# Shaping a minibinder against a Nostoc DUF4351 protein

The target is a DUF4351 domain-containing protein from an unclassified Nostoc, possibly a single domain of it.

Target sequence: MKHPLSNVHYNYYDEKIGLHQGIQQGIQQGMQRQLVRLLQRRFGEIPQELVVRLEGESVEKLESLMDTAIAVNSLDEFLQSYN

Starting binder sequence: DEIDVDAKRESLIEDIEEEDMSPEELVGFLIGEYLIFKRLLELAKEGDDKEEKLKKKRKAVKDIFEELVEEKGDEDDEEDKELLKILKERLKKQ

Predicted complex (target, then binder):
Amino acid sequence: MKHPLSNVHYNYYDEKIGLHQGIQQGIQQGMQRQLVRLLQRRFGEIPQELVVRLEGESVEKLESLMDTAIAVNSLDEFLQSYN
Amino acid sequence: DEIDVDAKRESLIEDIEEEDMSPEELVGFLIGEYLIFKRLLELAKEGDDKEEKLKKKRKAVKDIFEELVEEKGDEDDEEDKELLKILKERLKKQ
Repeated sequence: MKHPLSNVHYNYYDEKIGLHQGIQQGIQQGMQRQLVRLLQRRFGEIPQELVVRLEGESVEKLESLMDTAIAVNSLDEFLQSYN
Repeated sequence: DEIDVDAKRESLIEDIEEEDMSPEELVGFLIGEYLIFKRLLELAKEGDDKEEKLKKKRKAVKDIFEELVEEKGDEDDEEDKELLKILKERLKKQ
């Protein structure tokens, strides 16, 4: 019987995976998705311009922005801290 | 008060399938989830009931990563090995 984690792995792995290229870029994209998800859950809808800006940030910057997103109390506060 | 770990895993899996992510994106997404719970734990006050709930959630994410590492450890694909190396480095930074 398959474990739920194995199901996630199998469900996407076999067909259209770009496993052999852009590992760092793929990881960055996944982290950006998580940060967007966090902002949406905390503050509601966020501007598409912010989503696009985050797509260009390094993994290290995205980690810092995660900390900011947890600490602030509004989207405006997040944007003021974002440099 | 008590978290059903299996229910939390199923909810996370459903969110992952909705996003239609590549394996590399999935790794980054899960690293982000782990960081969120880690940071929430660092901000939590000691003895808070939410602290234990957050620890269980962080543990569940870490267990997912460790299972992925074990499953892919026998792969000959150099890109999968690099992905696993990155994953291991992030998981051991506790």

Nothing here is measured experimentally: every structure and every effect on binding is a computational prediction.

## The binder's first two helices and N-terminal loop

The first mutant pairs Glu19→Arg with Phe29→Leu. The binder's Glu19, in helix 1, makes a salt bridge and a backbone hydrogen bond with target Arg33, while its Phe29, in helix 2, lies against target Gly30, Arg33, Gln34 and Arg37. Predicted binding worsens sharply, and the starting design remains the baseline. No reliable pose emerges. Charge repulsion and the loss of a broad aromatic face could both contribute.

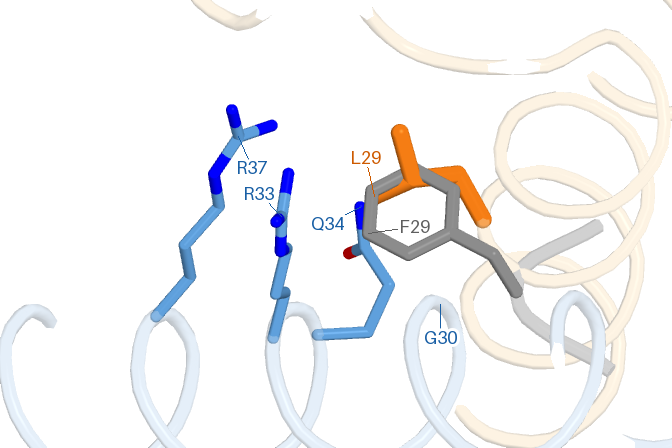
Phe29→Leu beside target Gly30, Arg33, Gln34 and Arg37, with the old side chain gray, the new one orange and target residues blue. These views use one predicted model apiece and draw its polar contacts as dashes; the text counts only contacts that most of the models share.

Asp4→Thr changes a loop residue that has no steady contact with the target. For this mutant, computed affinity improves, and it becomes the baseline. Thr4 makes no steady contact either, so the interface does not explain the gain.

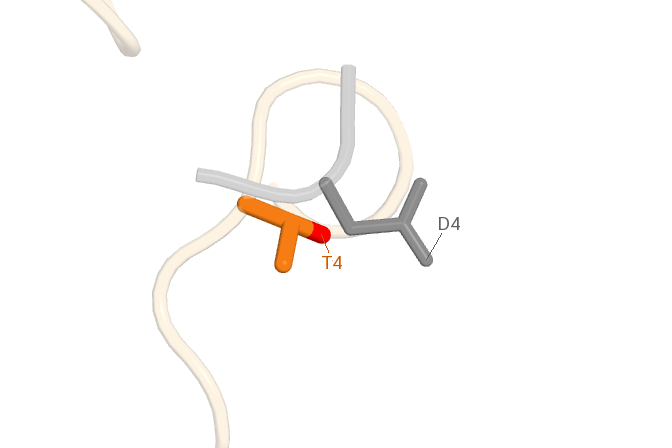
Asp4→Thr, with no target residue near enough to draw.

Helix 2 is changed by Glu24→Asp, Glu25→Pro and Ile31→Ser. Glu24 rests on target Ile23 and Gly26, Glu25 meets target Gly26 and Gln29 and pairs with Arg33, and Ile31 leans on target Met31. What follows is severe predicted impairment, with no dependable pose. Proline can disturb a helix and serine gives up hydrophobic surface, but the swaps cannot be judged separately.

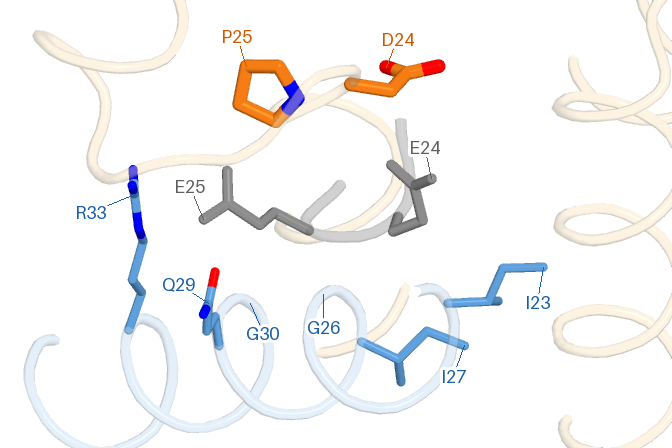
Glu24→Asp and Glu25→Pro, overlaid on the baseline pose near target Ile23, Gly26, Gln29 and Arg33.

## Along helices 2 and 4

Glu24→Ala, Gly32→Ala and Leu43→Glu come together in helix 2. Glu24 lies on target Ile23 and Gly26, Gly32 grazes target Met31, Gln34 and Met66, and Leu43 brushes target Ile70. Following these swaps, the target is expected to be bound about as well as by the baseline, which stays. Ala24 keeps its neighbors and adds a backbone hydrogen bond with target Ile27, Ala32 presses against the residues glycine only grazed, and Glu43 remains peripheral. The binder's Phe29 loses contact with target Gly30 and its hydrogen bond to Gln34, so gains and losses may cancel.

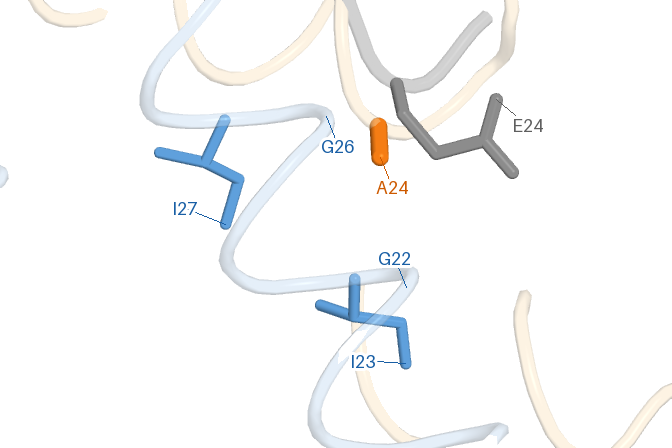
Glu24→Ala beside target Gly22, Ile23, Gly26 and Ile27.

In helix 4, Glu79→Lys reverses the charge of a residue resting on target Ile23. The swap leaves modelled binding essentially as it is, and is not kept. Lys79 lies against target Leu19 and Ile23, suggesting that the side chain's carbon stem matters more here than its charged tip.

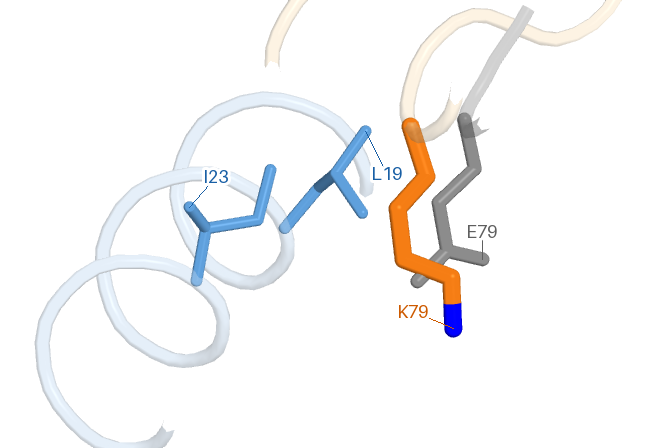
Glu79→Lys beside target Leu19 and Ile23.

Consider Gly28→Glu with Leu43→His, both in helix 2. Gly28 lightly touches target Ile27, Gly30 and Met31, and Leu43 skims target Ile70. Predicted binding worsens greatly, and no credible pose is found. Since position 43 has already accepted glutamate in a neutral mutant, suspicion falls on position 28, where a side chain may crowd the target helix.

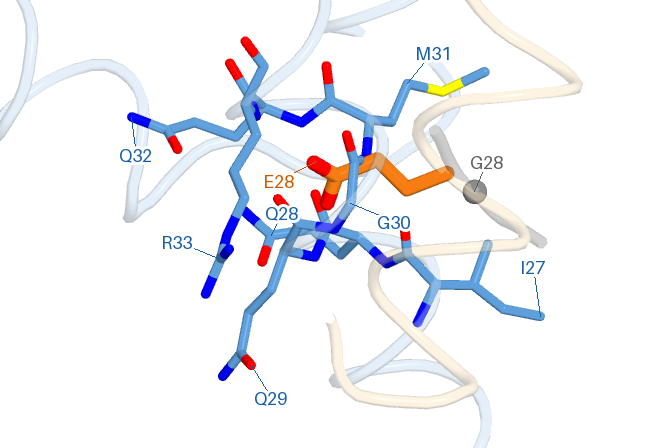
Gly28→Glu, overlaid on the baseline pose near target Ile27, Gly30 and Met31.

## Facing target Gln34 and Arg37

Met21→Ile alters a loop residue lying on target Arg33. With it, Glu33→Arg replaces a helix 2 residue that hydrogen-bonds to target Gln34 and forms a salt bridge with Arg37. Computed affinity declines for this mutant. Ile21 scarcely reaches target Arg33, and the binder's new arginine sits close to target Arg37, probably turning attraction into repulsion.

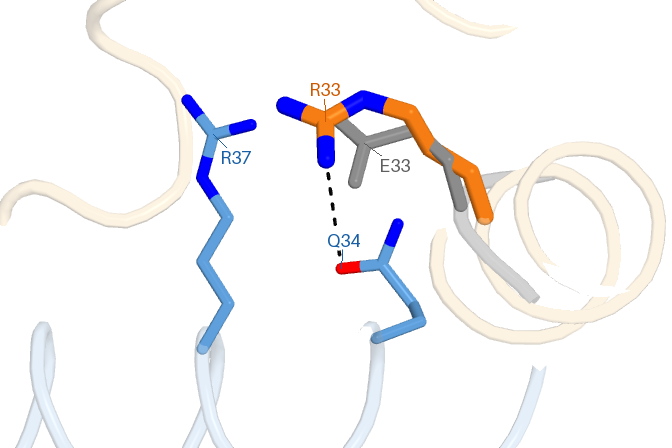
Glu33→Arg beside target Gln34 and Arg37.

The binder is changed by Asp15→Asn in helix 1 and Glu33→Pro in helix 2. Both original residues pair with target Arg37, and Glu33 also bonds to target Gln34. The predicted result is a major impairment, with no trustworthy pose. Arg37 loses both acidic partners, and a proline inside helix 2 may well distort the main binding surface.

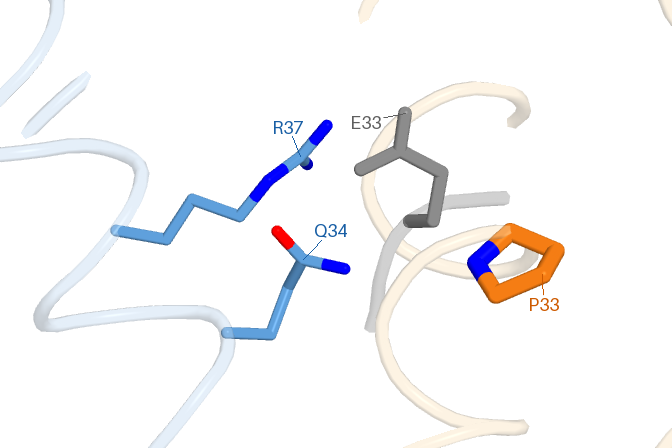
Glu33→Pro, overlaid on the baseline pose near target Gln34 and Arg37.

Phe29→Ala, on its own, removes the ring that covers target Gly30, Arg33, Gln34 and Arg37. The target is then expected to be bound far more weakly than by the baseline. Ala29 reaches only Gln34, the pose shifts, and the binder's Glu33 and Ile36 no longer nestle against that glutamine. The ring appears to help seat the whole helix.

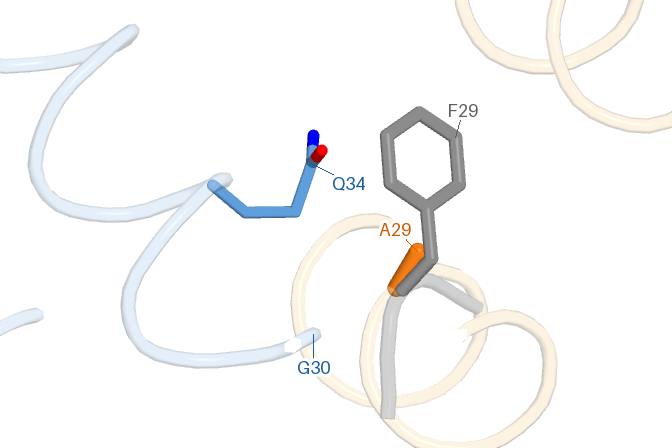
Phe29→Ala near target Gly30 and Gln34, with the earlier binder overlaid on the mutant's pose.

Asp15→Gln puts a neutral amide in place of helix 1's salt bridge to target Arg37. This swap weakens modelled binding. Gln15 hardly meets the arginine, which pairs with the binder's Glu19 instead, while Phe29 loses contact with target Gly30 and Arg33 and its hydrogen bond to Gln34. The substitute bridge apparently does not cover these losses.

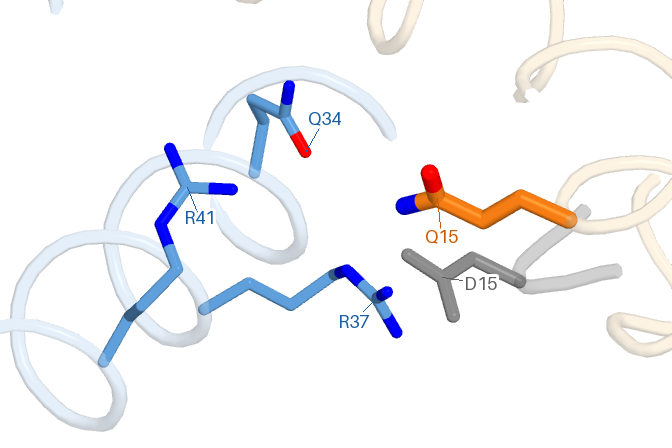
Asp15→Gln beside target Gln34, Arg37 and Arg41.

## The glycines of helix 2

Gly28→Asn is combined with Glu79→Gln. Gly28 sits just within reach of target Ile27, Gly30 and Met31, and Glu79 rests on target Ile23. Predicted binding worsens drastically, leaving no convincing pose. Position 79 tolerates lysine, and both mutants that enlarge Gly28 fare badly, so lack of room at 28 is the likelier cause, though neither isolates it.

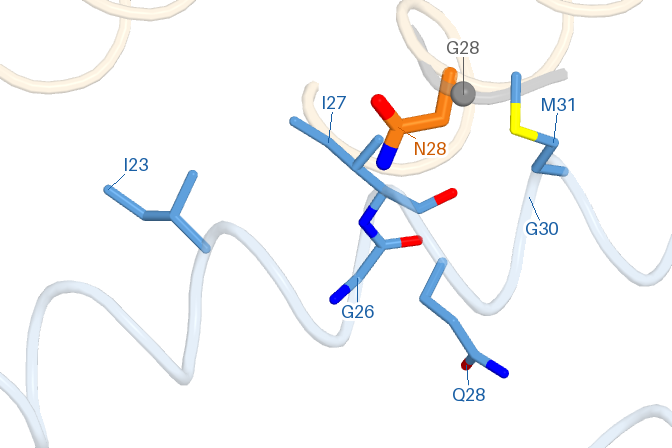
Gly28→Asn, overlaid on the baseline pose near target Gly26, Ile27, Gly30 and Met31.

Asp15→Gln returns, now with Gly32→Met. Asp15 pairs with target Arg37, and Gly32 makes only glancing contact with target Met31, Gln34 and Met66. For this mutant, computed affinity improves, and both swaps enter the baseline. Met32 fits against all three residues and reaches target Leu62, while the binder's Leu35 gains contact with Met66. Target Arg37 again pairs with the binder's Glu19, and Phe29 again loses some contacts.

Because Asp15→Gln alone is unfavorable on the same background, the credit goes to Met32. Its flexible, nonpolar side chain probably fills a hydrophobic hollow that glycine leaves empty.

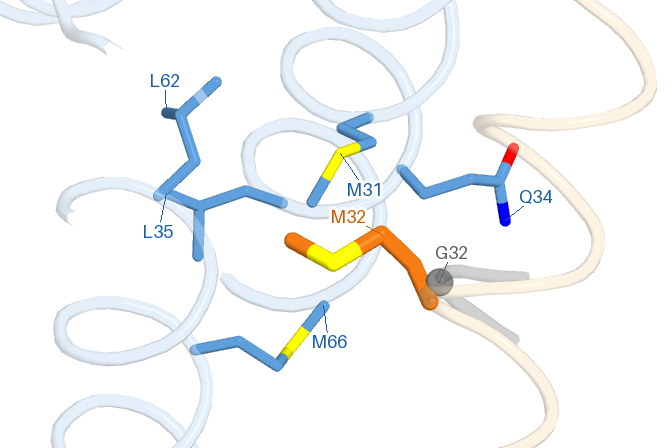
Gly32→Met among target Met31, Gln34, Leu35, Leu62 and Met66.

## The charged rim

The binder receives Glu19→Trp and Glu78→Arg. Glu19 now pairs with target Arg37, and Glu78, in helix 4, just brushes target Leu19. What follows for predicted binding is impairment. Yet contacts are plentiful: Trp19 lies on Arg37, Arg78 forms a salt bridge with target Glu15, and the binder's Gln15 and Glu33 both engage Arg37. The contacts do not account for the decline, although losing the acid at 19 may matter.

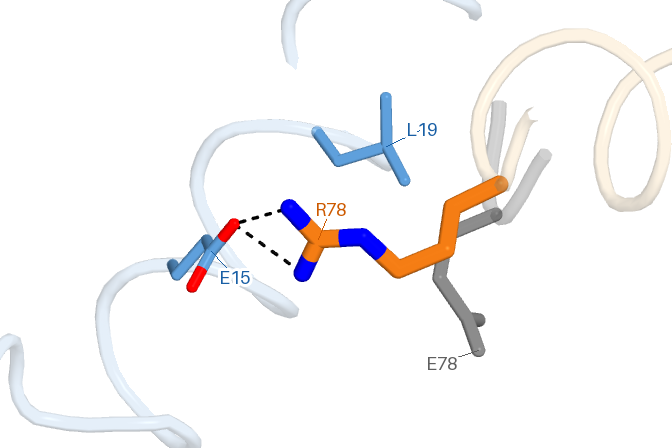
Glu78→Arg beside target Glu15 and Leu19.

Glu19→Asp, Glu24→Arg and Glu33→Val alter, respectively, a salt bridge to target Arg37, contact with target Ile23 and Gly26, and a hydrogen bond to target Gln34. Following them, the target is expected to be bound less well than by the baseline. Asp19 keeps the bridge, and Arg24 adds a hydrogen bond to the backbone of target Gly22. Val33, however, cannot replace the bond to Gln34, and the binder's Glu82 loses its bond to target His20. These polar losses plausibly outweigh the gain.

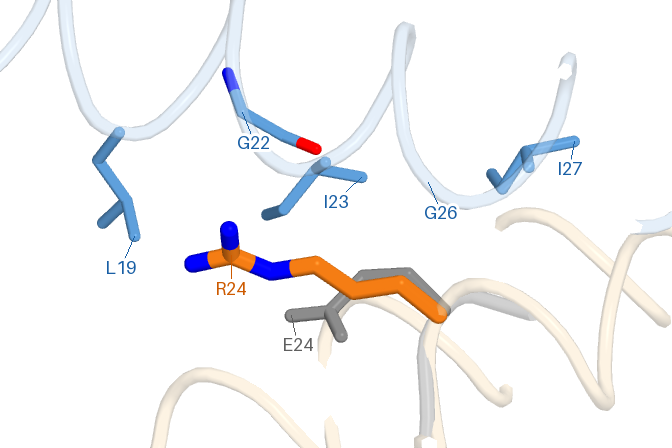
Glu24→Arg beside target Gly22, Ile23, Gly26 and Ile27.

Another mutant carries Glu25→Arg, Glu33→Asp and Arg90→Phe. Glu25 touches target Gly26 and pairs with Arg33, Glu33 bonds to target Gln34, and Arg90, in helix 4, pairs with target Glu63. Together the swaps leave modelled binding about where it is, and the baseline stands. Arg25 lies on target Gly26 and Gln29, Asp33 preserves the hydrogen bond, and Phe90 has no lasting contact. Both salt bridges vanish, so they may be dispensable, or offset by the binder's Phe29 and Ile36 gaining contact with target Gly30 and Leu38.

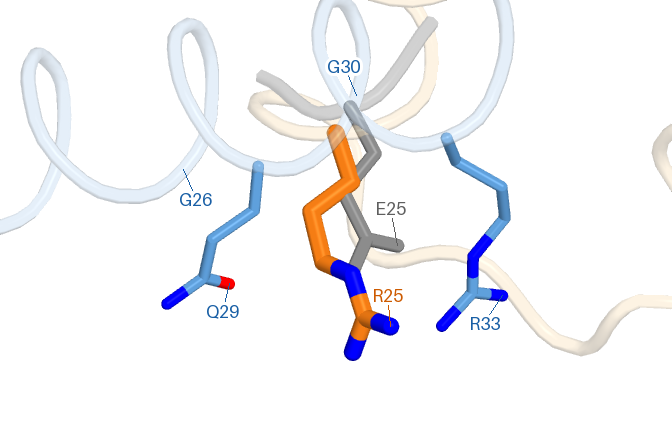
Glu25→Arg beside target Gly26, Gln29, Gly30 and Arg33.

## Across the face of helices 2 and 4

Take Asp1→Ser, Ile36→Val and Glu82→Ile together. Asp1 has no steady target contact, Ile36 in helix 2 rests on target Met66 and Ile70, and Glu82 in helix 4 bonds to target His20 and touches Ile23. Predicted binding improves, and all three swaps join the baseline. Ser1 stays out of contact, Val36 keeps both partners, and Ile82 trades the hydrogen bond for packing against target Leu19, His20 and Ile23. A nonpolar residue on this largely hydrophobic patch is an appealing explanation, but no mutant tests it alone.

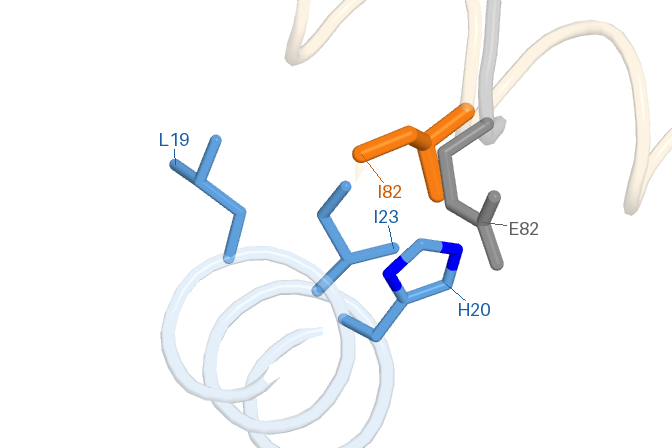
Glu82→Ile beside target Leu19, His20 and Ile23.

Glu24→Met, Glu33→Arg and Arg39→Phe span helix 2. Glu24 lies on target Ile23 and Gly26, Glu33 bonds to target Gln34, and Arg39 rests on target Ile70 while pairing with Asp67. Computed affinity declines steeply, and no firm pose appears. The binder's arginine at 33 may again repel target Arg37, while Phe39 leaves Asp67 without its partner.

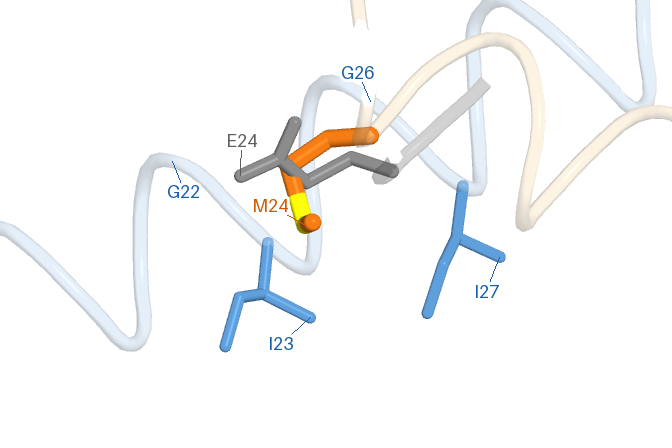
Glu24→Met, overlaid near target Gly22, Ile23, Gly26 and Ile27.

The binder is changed by Glu25→Asp, Phe29→Tyr and Leu35→His. Glu25 meets target Gly30 and pairs with Arg33, Phe29 lies on target Gln34, and Leu35 lies on target Glu63 and Met66. The predicted effect is weaker binding. Asp25 keeps its bridge but leaves Gly30, and Tyr29 stays on Gln34. His35 gains a hydrogen bond to target Asp67 but gives up Met66, perhaps a poor trade beside the hydrophobic center.

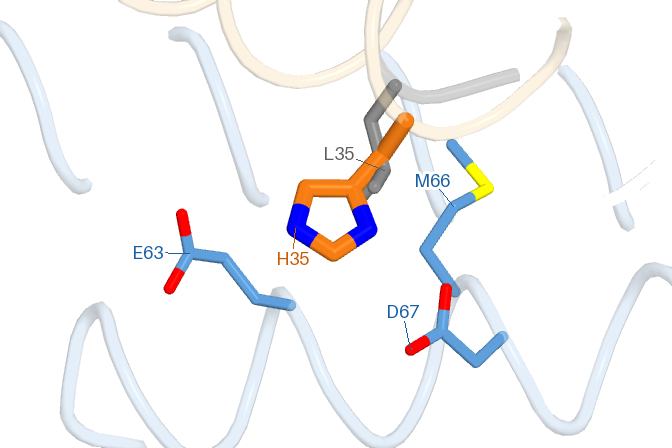
Leu35→His beside target Glu63, Met66 and Asp67.

Phe29→Ala reappears with Val36→Ile, which restores the starting residue. Phe29 rests on target Gln34, and Val36 on target Met66 and Ile70. Following these swaps, the target is expected to be bound less tightly than by the baseline. Ala29 still meets Gln34, Ile36 loses Ile70, and the binder's Gln15 picks up contacts with target Gln34 and Arg37. The decline is milder than with Phe29→Ala earlier, possibly because Met32 now shares the anchoring.

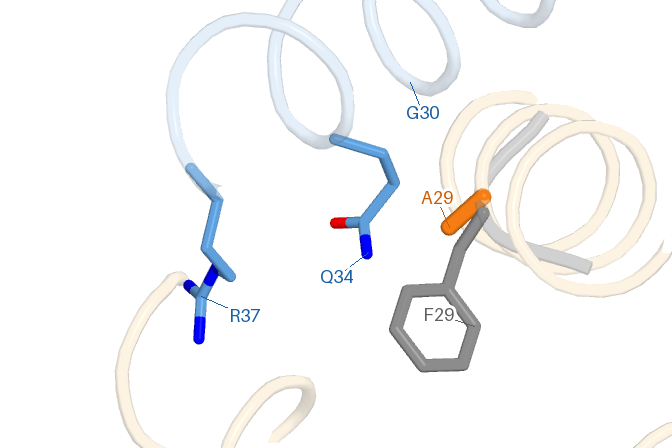
Phe29→Ala beside target Gly30, Gln34 and Arg37.

## What this target wants

The best design carries Asp1→Ser, Asp4→Thr, Asp15→Gln, Gly32→Met, Ile36→Val and Glu82→Ile. It has a confidently modelled interface and is predicted to bind far better than the starting design.

Final binder sequence: SEITVDAKRESLIEQIEEEDMSPEELVGFLIMEYLVFKRLLELAKEGDDKEEKLKKKRKAVKDIFEELVEEKGDEDDEEDKILLKILKERLKKQ

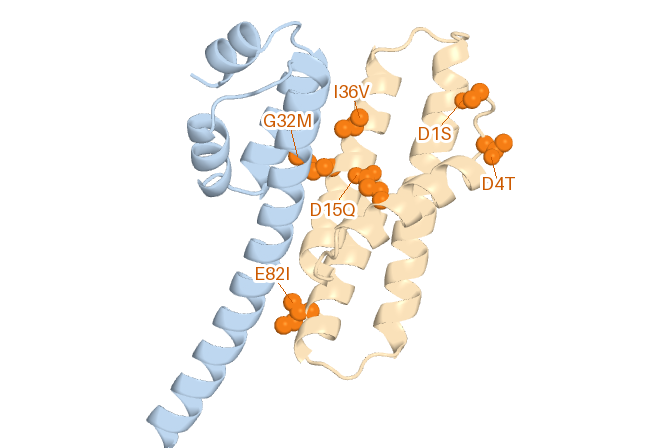
The whole final complex, with the target pale blue, the binder pale orange and side chains that differ from the start as orange spheres.

The predictions favor a hydrophobic center on binder helix 2. The clearest evidence supports a long, nonpolar residue at 32, reaching target Met31, Leu62 and Met66, and phenylalanine at 29, against target Gln34. Binder Ile31, Leu35, Val36 and Leu40 extend this surface from target Met31 to Ile70. Binder Ile82, Val27 and Ile86 cover a second patch around target Leu19, Ile23 and Ile27. Position 28 seems best left as glycine.

Around that center, the models favor an acid at binder 19 for target Arg37, an acid at 33 to hydrogen-bond with target Gln34, and arginine at 39 for target Asp67, although these preferences come from combined swaps. Binder position 79 accepts either charge, and the salt bridges from 25 and 90 look less essential.

The predictions argue against shrinking the binder's Phe29, enlarging its Gly28, putting proline in helix 2, or placing arginine at 19 or 33, near the target's own arginines.